Designing a minibinder against a bacterial cyclic nucleotide-binding domain

The starting design is a 91-residue minibinder with four helices, modelled against a bacterial cyclic nucleotide-binding domain-containing protein. All structures and binding effects described here are computed, and none has been measured.

Target sequence: MNSVEYSDGSMLFKKKEKASNFYVLKSGEVQLFDPDKNKTLAVLKPGASFGEQAILAGGVRSVSAKAIGNVVCIEISANALKQMLENSPGIIKSVFEALLLQLYMHNDLRGKGYPFNMS

Starting binder sequence: SYEDVVEKVKELFAKLEKSDDEKVKEYAEKIRSAFISALVEVNEDLDEDDFIEKLIEAFRKLVREMEEEAEDDEELKEIAKKLIELIKELQ

Backbone model:
Amino acid sequence: MNSVEYSDGSMLFKKKEKASNFYVLKSGEVQLFDPDKNKTLAVLKPGASFGEQAILAGGVRSVSAKAIGNVVCIEISANALKQMLENSPGIIKSVFEALLLQLYMHNDLRGKGYPFNMS
Amino acid sequence: SYEDVVEKVKELFAKLEKSDDEKVKEYAEKIRSAFISALVEVNEDLDEDDFIEKLIEAFRKLVREMEEEAEDDEELKEIAKKLIELIKELQ
Repeated sequence: MNSVEYSDGSMLFKKKEKASNFYVLKSGEVQLFDPDKNKTLAVLKPGASFGEQAILAGGVRSVSAKAIGNVVCIEISANALKQMLENSPGIIKSVFEALLLQLYMHNDLRGKGYPFNMS
Repeated sequence: SYEDVVEKVKELFAKLEKSDDEKVKEYAEKIRSAFISALVEVNEDLDEDDFIEKLIEAFRKLVREMEEEAEDDEELKEIAKKLIELIKELQ
């Protein structure tokens, strides 16, 4: 896990880029947008996580993310998440297994490659 | 118990997933983020009490926000109630 900083207007990731990590926003704001539709989808505030769905799907970013003001994030790789949960013997592991199962069953992920196994 | 917490989490997300309500969908994202952020903040220590404390703090903030925005949105009110029940189970 790494703390990373972005200046105002910097891109954290772009639509269609291959996803290998996700983020937790610690300070500043992040705009999620679809550049093809010229449409803002959300403005995230500190405490929000983002980019994790592409990690679970084993795919590409479905949106772009841009810094509004100076932004500090924690950057987490798919492997780091796997290690954290493997080392979590208690309620943490059980809750996240339930959470990921719900996402897996209700997303169109069952017919796609799954890059991340939480069993 | 862990099993009671897990069951309430499953029930919550099953309800969130079925919703066509735009505000409910927005809060579903925020609720998921609370779990992920709590995990990241306890990182290498993996302290269950710290994880639970951070989760409860985030959930209480979300409940207050949902109650302020709900007005006539009965589905959003029901989600807020389920989150309150989860908070109680975590304590």

The binder's first helix lies along a target helix running from G90 to H106. Its second helix meets that same helix and reaches across to target strand residues F22, V24 and S49, while its third covers target I91, I92 and F96. Each step mutates the binder and is compared with the baseline, the best design so far.

Step 1 is F35M/E48A. F35 rests on target V95, F96 and L99, and E48 lies against target I91 and hydrogen-bonds to its backbone. The pair is predicted to be damaging, and the model no longer places the binder reliably. Losing either the ring or the hydrogen bond could be responsible.

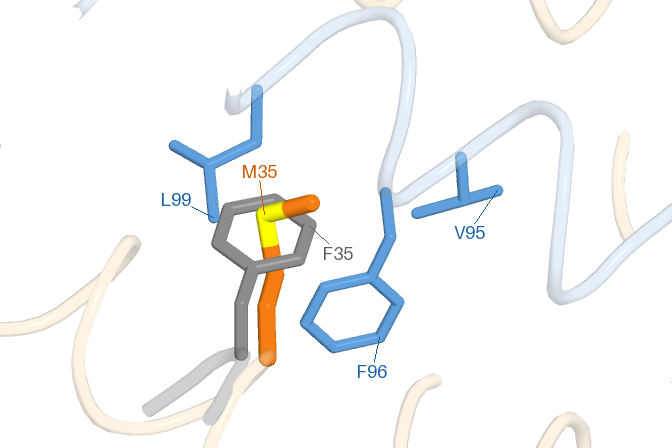
F35M near target V95, F96 and L99, with the old side chain in gray, the new one in orange and target residues in blue. The close-ups each come from a single predicted structure, whose polar contacts are dashed; some don't hold up in repeat predictions, and the text doesn't count them.

Step 2 makes L39I/L90R. L39, in the second helix, contacts target M84 and F96, while L90, in the fourth, only grazes target I91. Predicted affinity is lower, and the binding pose is uncertain. Isoleucine's branch near the backbone may fit poorly, or arginine may bring charge too near a hydrophobic surface.

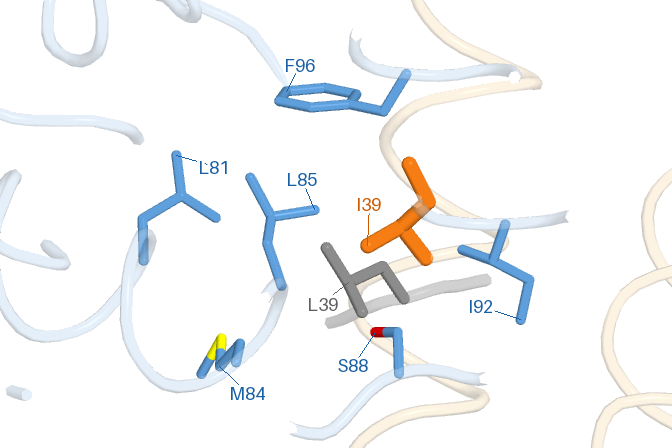
L39I with target L81, M84, L85, S88, I92 and F96.

Step 3 tries F35V alone, replacing the ring that meets target V95, F96 and L99. The mutation is predicted to be tolerated, with no clear gain, so the baseline stays. Valine keeps V95 and F96 but gives up L99. Elsewhere, binder L46 gains target P89 and binder F51 loses target F96. A compact hydrophobic side chain appears sufficient here.

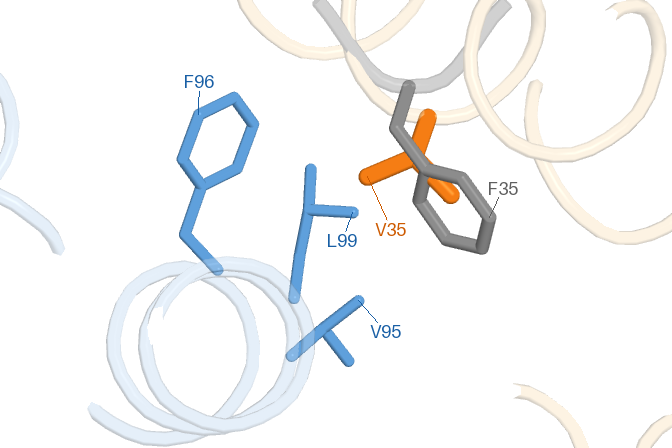
F35V beside target V95, F96 and L99.

Step 4 combines F51I/L90V. F51, in the third helix, lies on target I92 and F96, and L90 is at the fringe of target I91. Predicted affinity falls, and no dependable pose emerges. The smaller isoleucine may cover this patch less well, although L90V could also disturb the binder's own packing.

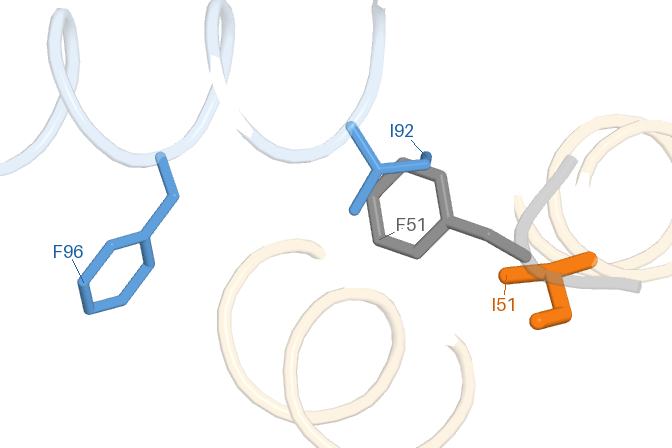
F51I beside target I92 and F96.

In step 5, E17K/F51N changes the first-helix glutamate that touches target H106 and the ring over target I92 and F96. This is predicted to be damaging, leaving the binder's placement unclear. Polar asparagine would be a poor partner for that hydrophobic patch, but the charge reversal may contribute too.

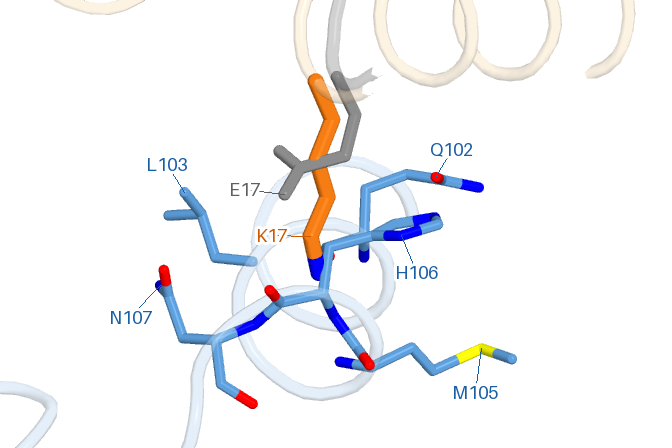
E17K, laid onto the earlier design's pose, with target Q102, L103, M105, H106 and N107.

Step 6, F35Y, adds a hydroxyl to the ring that contacts target V95, F96 and L99. Predicted affinity is lower, with no reliable pose. Since valine is accepted, the likely difficulty is fitting a longer, polar-tipped side chain into a nonpolar site.

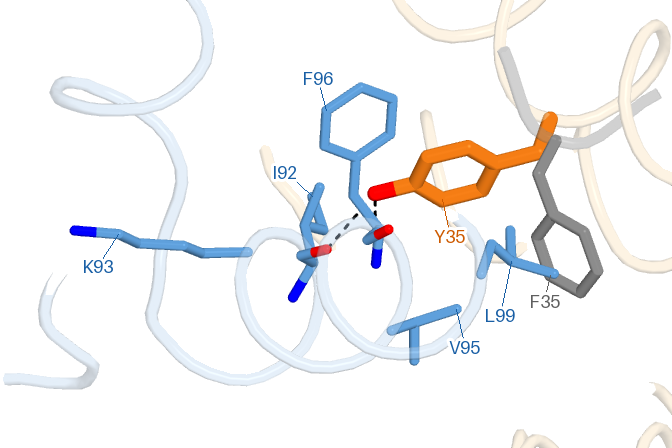
F35Y among target I92, K93, V95, F96 and L99.

Step 7 introduces E17L/E29N. E17 touches target H106, whereas E29, in the second helix, has no persistent target contact. The pair is predicted to be advantageous and becomes the baseline. L17 keeps H106 and adds target Q102 and L103, while N29 stays clear of the target. Broader nonpolar contact by leucine is a plausible cause, though neither mutation is tested alone.

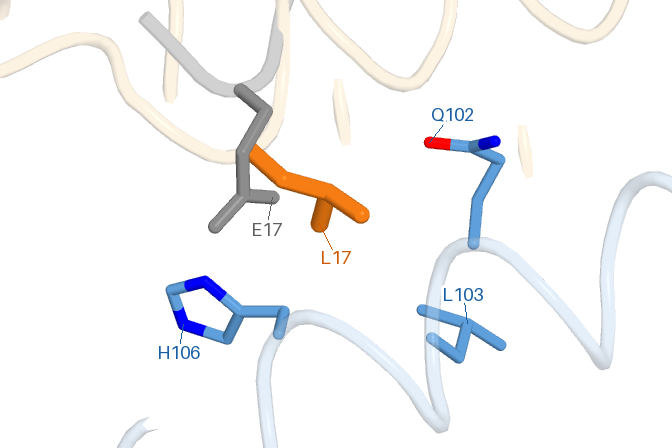
E17L with target Q102, L103 and H106.

Step 8 is F13M, at a first-helix position resting on target L99 and Q102. Predicted affinity is essentially unchanged, and the baseline is kept. Methionine holds the same partners, suggesting that a flexible hydrophobic chain can stand in for the ring. Other contacts shift, with binder V9 trading target V95 for A98 and L99.

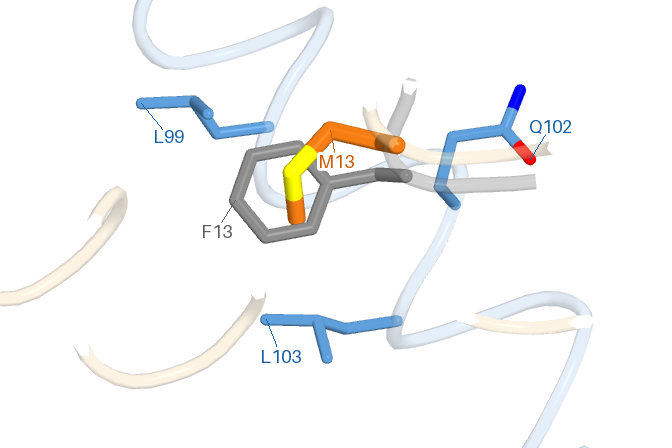
F13M with target L99, Q102 and L103.

Step 9 makes R32A/E48M. In the current baseline, R32 forms a salt bridge with target E52, and E48 lies against target P89 and I91, hydrogen-bonding to the backbone of target G90 and I91. The pair is predicted to be severely damaging, and the pose becomes unreliable. Neither replacement can make those polar interactions, so either loss may matter.

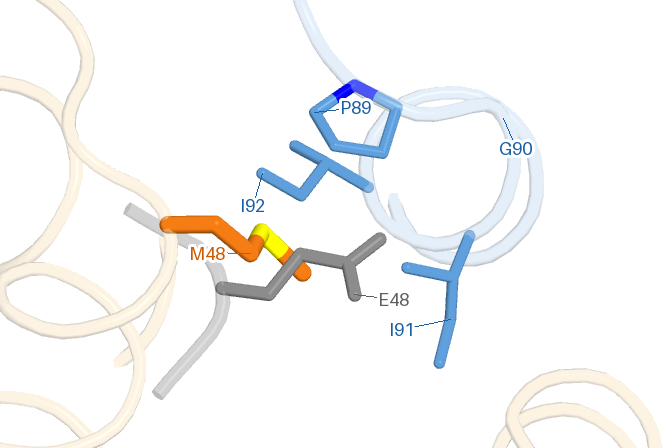
E48M near target P89, G90, I91 and I92.

Step 10 tests R32Y/L39V, replacing the partner of target E52 and the leucine now touching target L85 and F96. Predicted affinity is much lower, and the model cannot settle on a pose. Tyrosine lacks the positive charge and valine has less reach, but their effects cannot be separated.

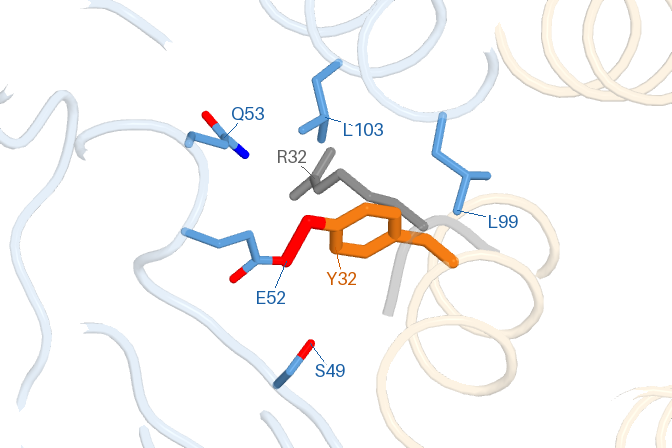
R32Y with target S49, E52, Q53, L99 and L103.

Step 11, K10T, shortens a first-helix lysine that lies on target A98. Predicted affinity drops. Threonine only brushes target A98 and Q102, while binder L39 loses target F96 and binder E48 loses its hydrogen bond to target I91. Lysine's long hydrocarbon stem probably provides packing that threonine cannot, and threonine is also less suited to a helix.

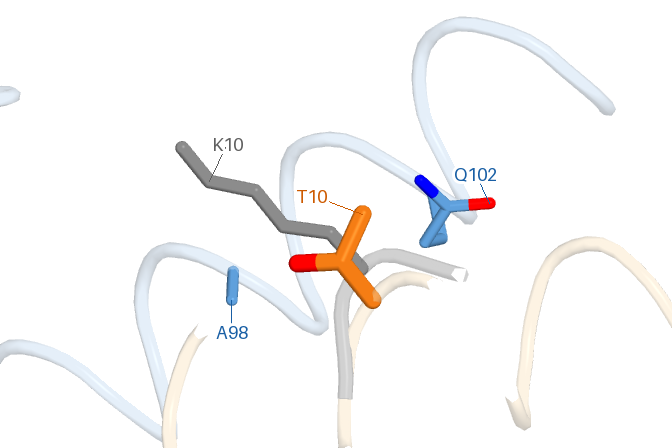
K10T beside target A98 and Q102.

Step 12 is S33Y. This second-helix serine hydrogen-bonds to both the side chain and the backbone of target S49. The mutation is predicted to be tolerated without advantage and is not kept. Tyrosine lies against target A48 and S49, and binder S37 loses its hydrogen bond to target G47. Ring packing may roughly repay the lost polar contacts.

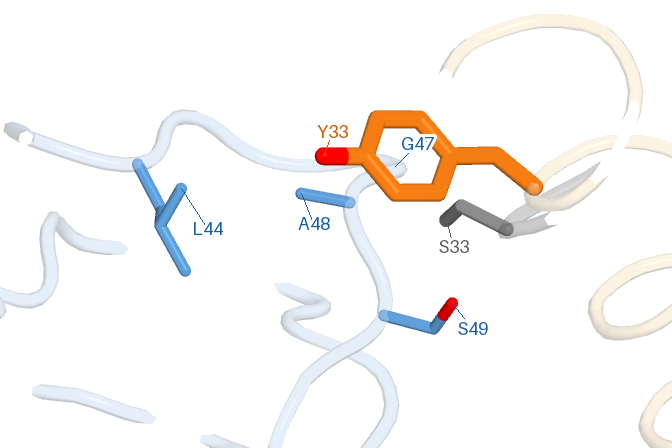
S33Y with target L44, G47, A48 and S49.

Step 13, L39W, enlarges the residue touching target L85 and F96. Predicted affinity is about the same, so leucine stays. Tryptophan retains both partners, adds target L81, M84 and I92, and hydrogen-bonds to target S88. The site seems to have room for bulk, but the contacts do not explain why filling it brings no gain.

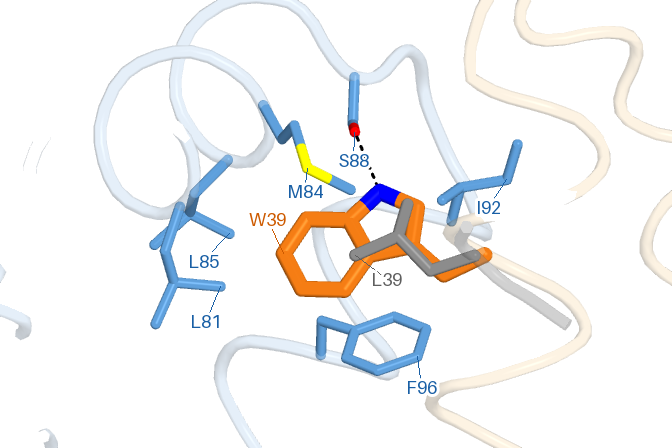
W39 from L39W among target L81, M84, L85, S88, I92 and F96.

Step 14 makes N43S in the loop after the second helix, where asparagine touches target M1 and M84. This is predicted to be advantageous and is carried forward. Serine keeps only M1, so added contact cannot explain the result. A smaller residue may let the loop sit more comfortably.

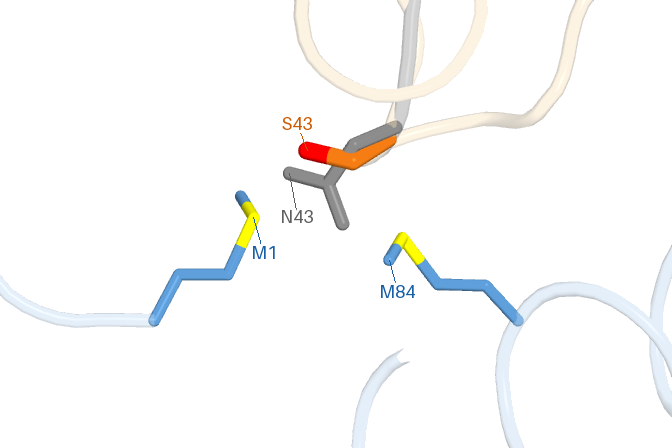
N43S with target M1 and M84.

Step 15 pairs I36F/S37V in the second helix. I36 contacts target F22, S49 and E52, and S37 hydrogen-bonds to the backbone of target G47. Predicted affinity is higher, and both mutations enter the baseline. F36 keeps F22 and E52 and reaches target L56, L81 and F96, while V37 exchanges the hydrogen bond for contact with target V24 and S49. The larger ring may fill a hydrophobic pocket, though valine could share the credit.

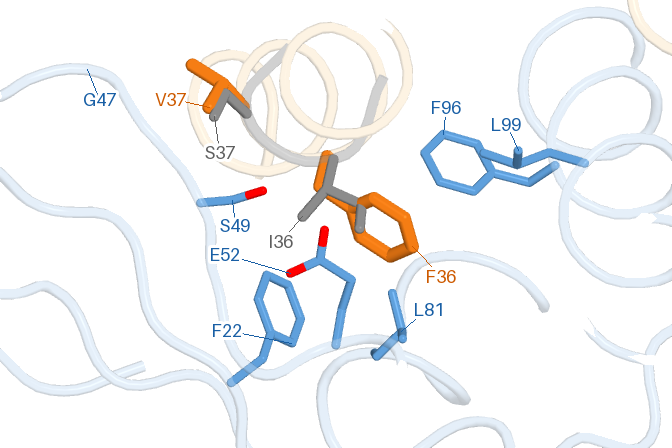
I36F/S37V with target F22, G47, S49, E52, L81, F96 and L99.

Step 16 is L39S/L46V. L39 now meets target M84, L85 and F96, and L46, in the loop, touches target N87. The pair is predicted to be strongly damaging. S39 retains only F96, and V46 merely skims target M84, S88 and I92. Shrinking both residues probably leaves this surface poorly covered, and new hydrogen bonds from binder N29 and S33 do not appear to compensate.

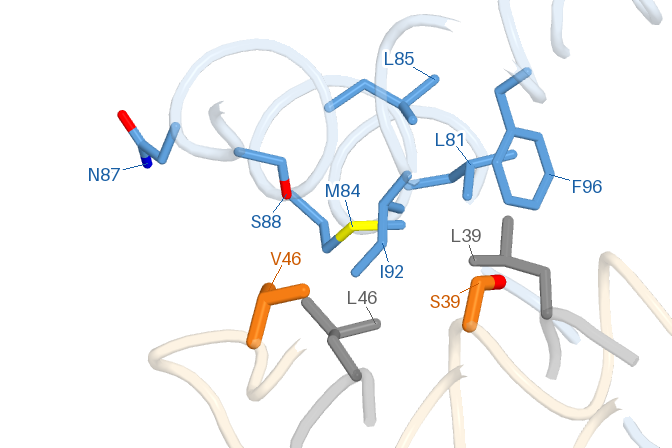
L39S/L46V with target L81, M84, L85, N87, S88, I92 and F96.

Step 17 makes L17A/L39V. L17 spans target Q102, L103 and H106, and L39 contacts target M84, L85 and F96. Predicted affinity falls sharply. A17 reaches only H106, while V39 keeps F96 and gains target L81 but loses M84 and L85. Reduced hydrophobic packing at either or both sites is the likely cause.

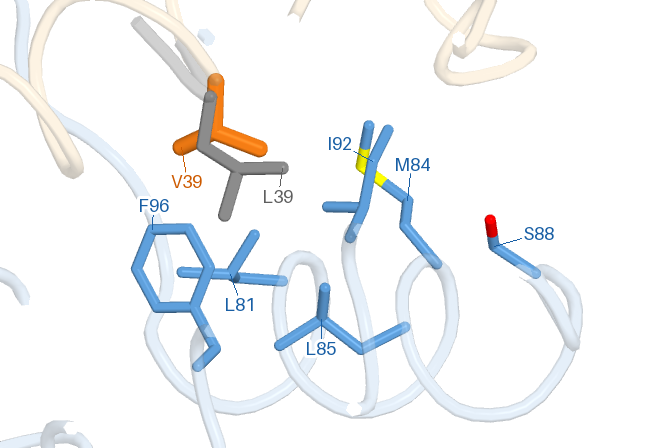
L39V among target L81, M84, L85, S88, I92 and F96.

Step 18 tries R32K/V37S. R32 has its salt bridge to target E52 and also touches target Q53 and L103, while V37 rests on target V24 and S49. The pair is predicted to be advantageous and becomes the baseline. K32 keeps the salt bridge and L103 and adds a hydrogen bond to the backbone of target S49. The restored S37 only grazes target V24 and G47. Lysine may suit this polar site better, though the return to serine could also help.

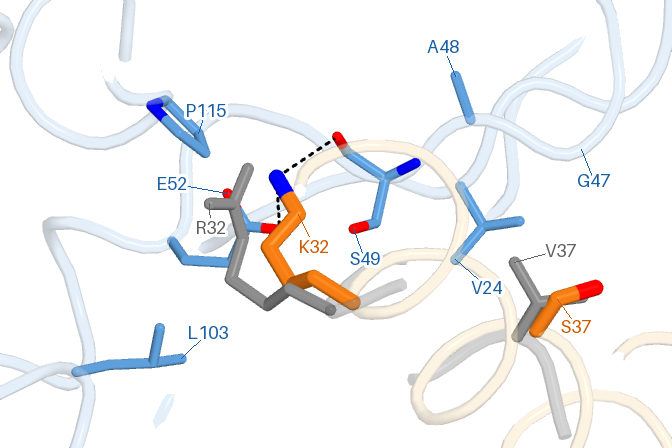
R32K/V37S with target V24, G47, A48, S49, E52, L103 and P115.

Step 19, F51Y, adds a hydroxyl to the ring on target I92 and F96. Predicted affinity is lower. Tyrosine keeps both partners, but binder E48 loses its hydrogen bond to the backbone of target I91. The hydroxyl may be costly to bury or may nudge the third helix.

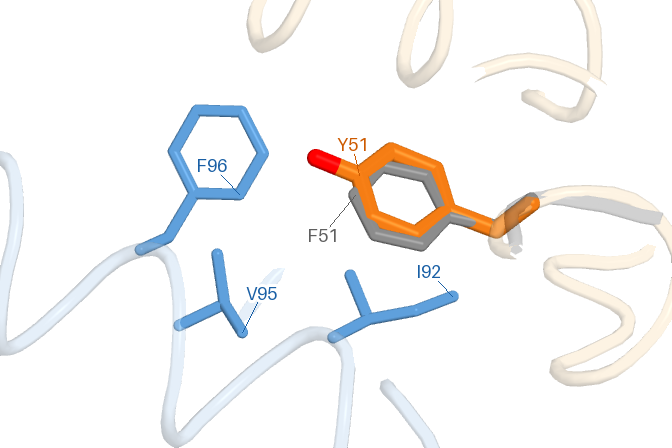
F51Y beside target I92, V95 and F96.

The best design overall comes from step 18 and differs from the start by E17L/E29N/R32K/I36F/N43S. Its predicted affinity is much higher than that of the starting design, and its interface is modelled with confidence.

Final binder sequence: SYEDVVEKVKELFAKLLKSDDEKVKEYANKIKSAFFSALVEVSEDLDEDDFIEKLIEAFRKLVREMEEEAEDDEELKEIAKKLIELIKELQ

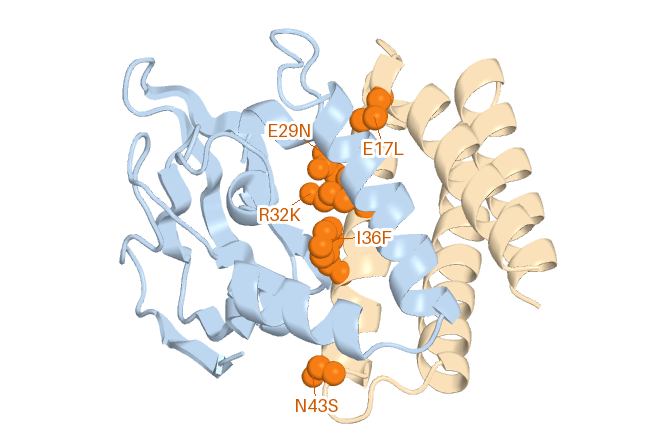
The whole final complex, with the target in pale blue, the binder in pale orange and side chains that differ from the start as orange spheres.

For this target, the predictions favor a hydrophobic center gathered around target F96, built from binder positions 35, 36, 39 and 51. The best design has phenylalanine at 36 and 51. Position 35 accepts phenylalanine or valine, and 39 accepts leucine or tryptophan. Along the target helix, the predictions favor a long side chain at binder position 10, phenylalanine or methionine at 13, and leucine at 17. Serine is preferred to asparagine at 43.

Polar contacts border this center in the favored designs: a positive residue at binder position 32, lysine in the best, pairs with target E52, and binder E48 hydrogen-bonds to the backbone of target I91. The predictions argue against tyrosine at 35 or 51 and threonine at 10. They also discourage removing the charge at 32 or 48, shrinking 17, 46 or 51, and placing a small or β-branched residue at 39, although these cautions rest on paired mutations and are less certain.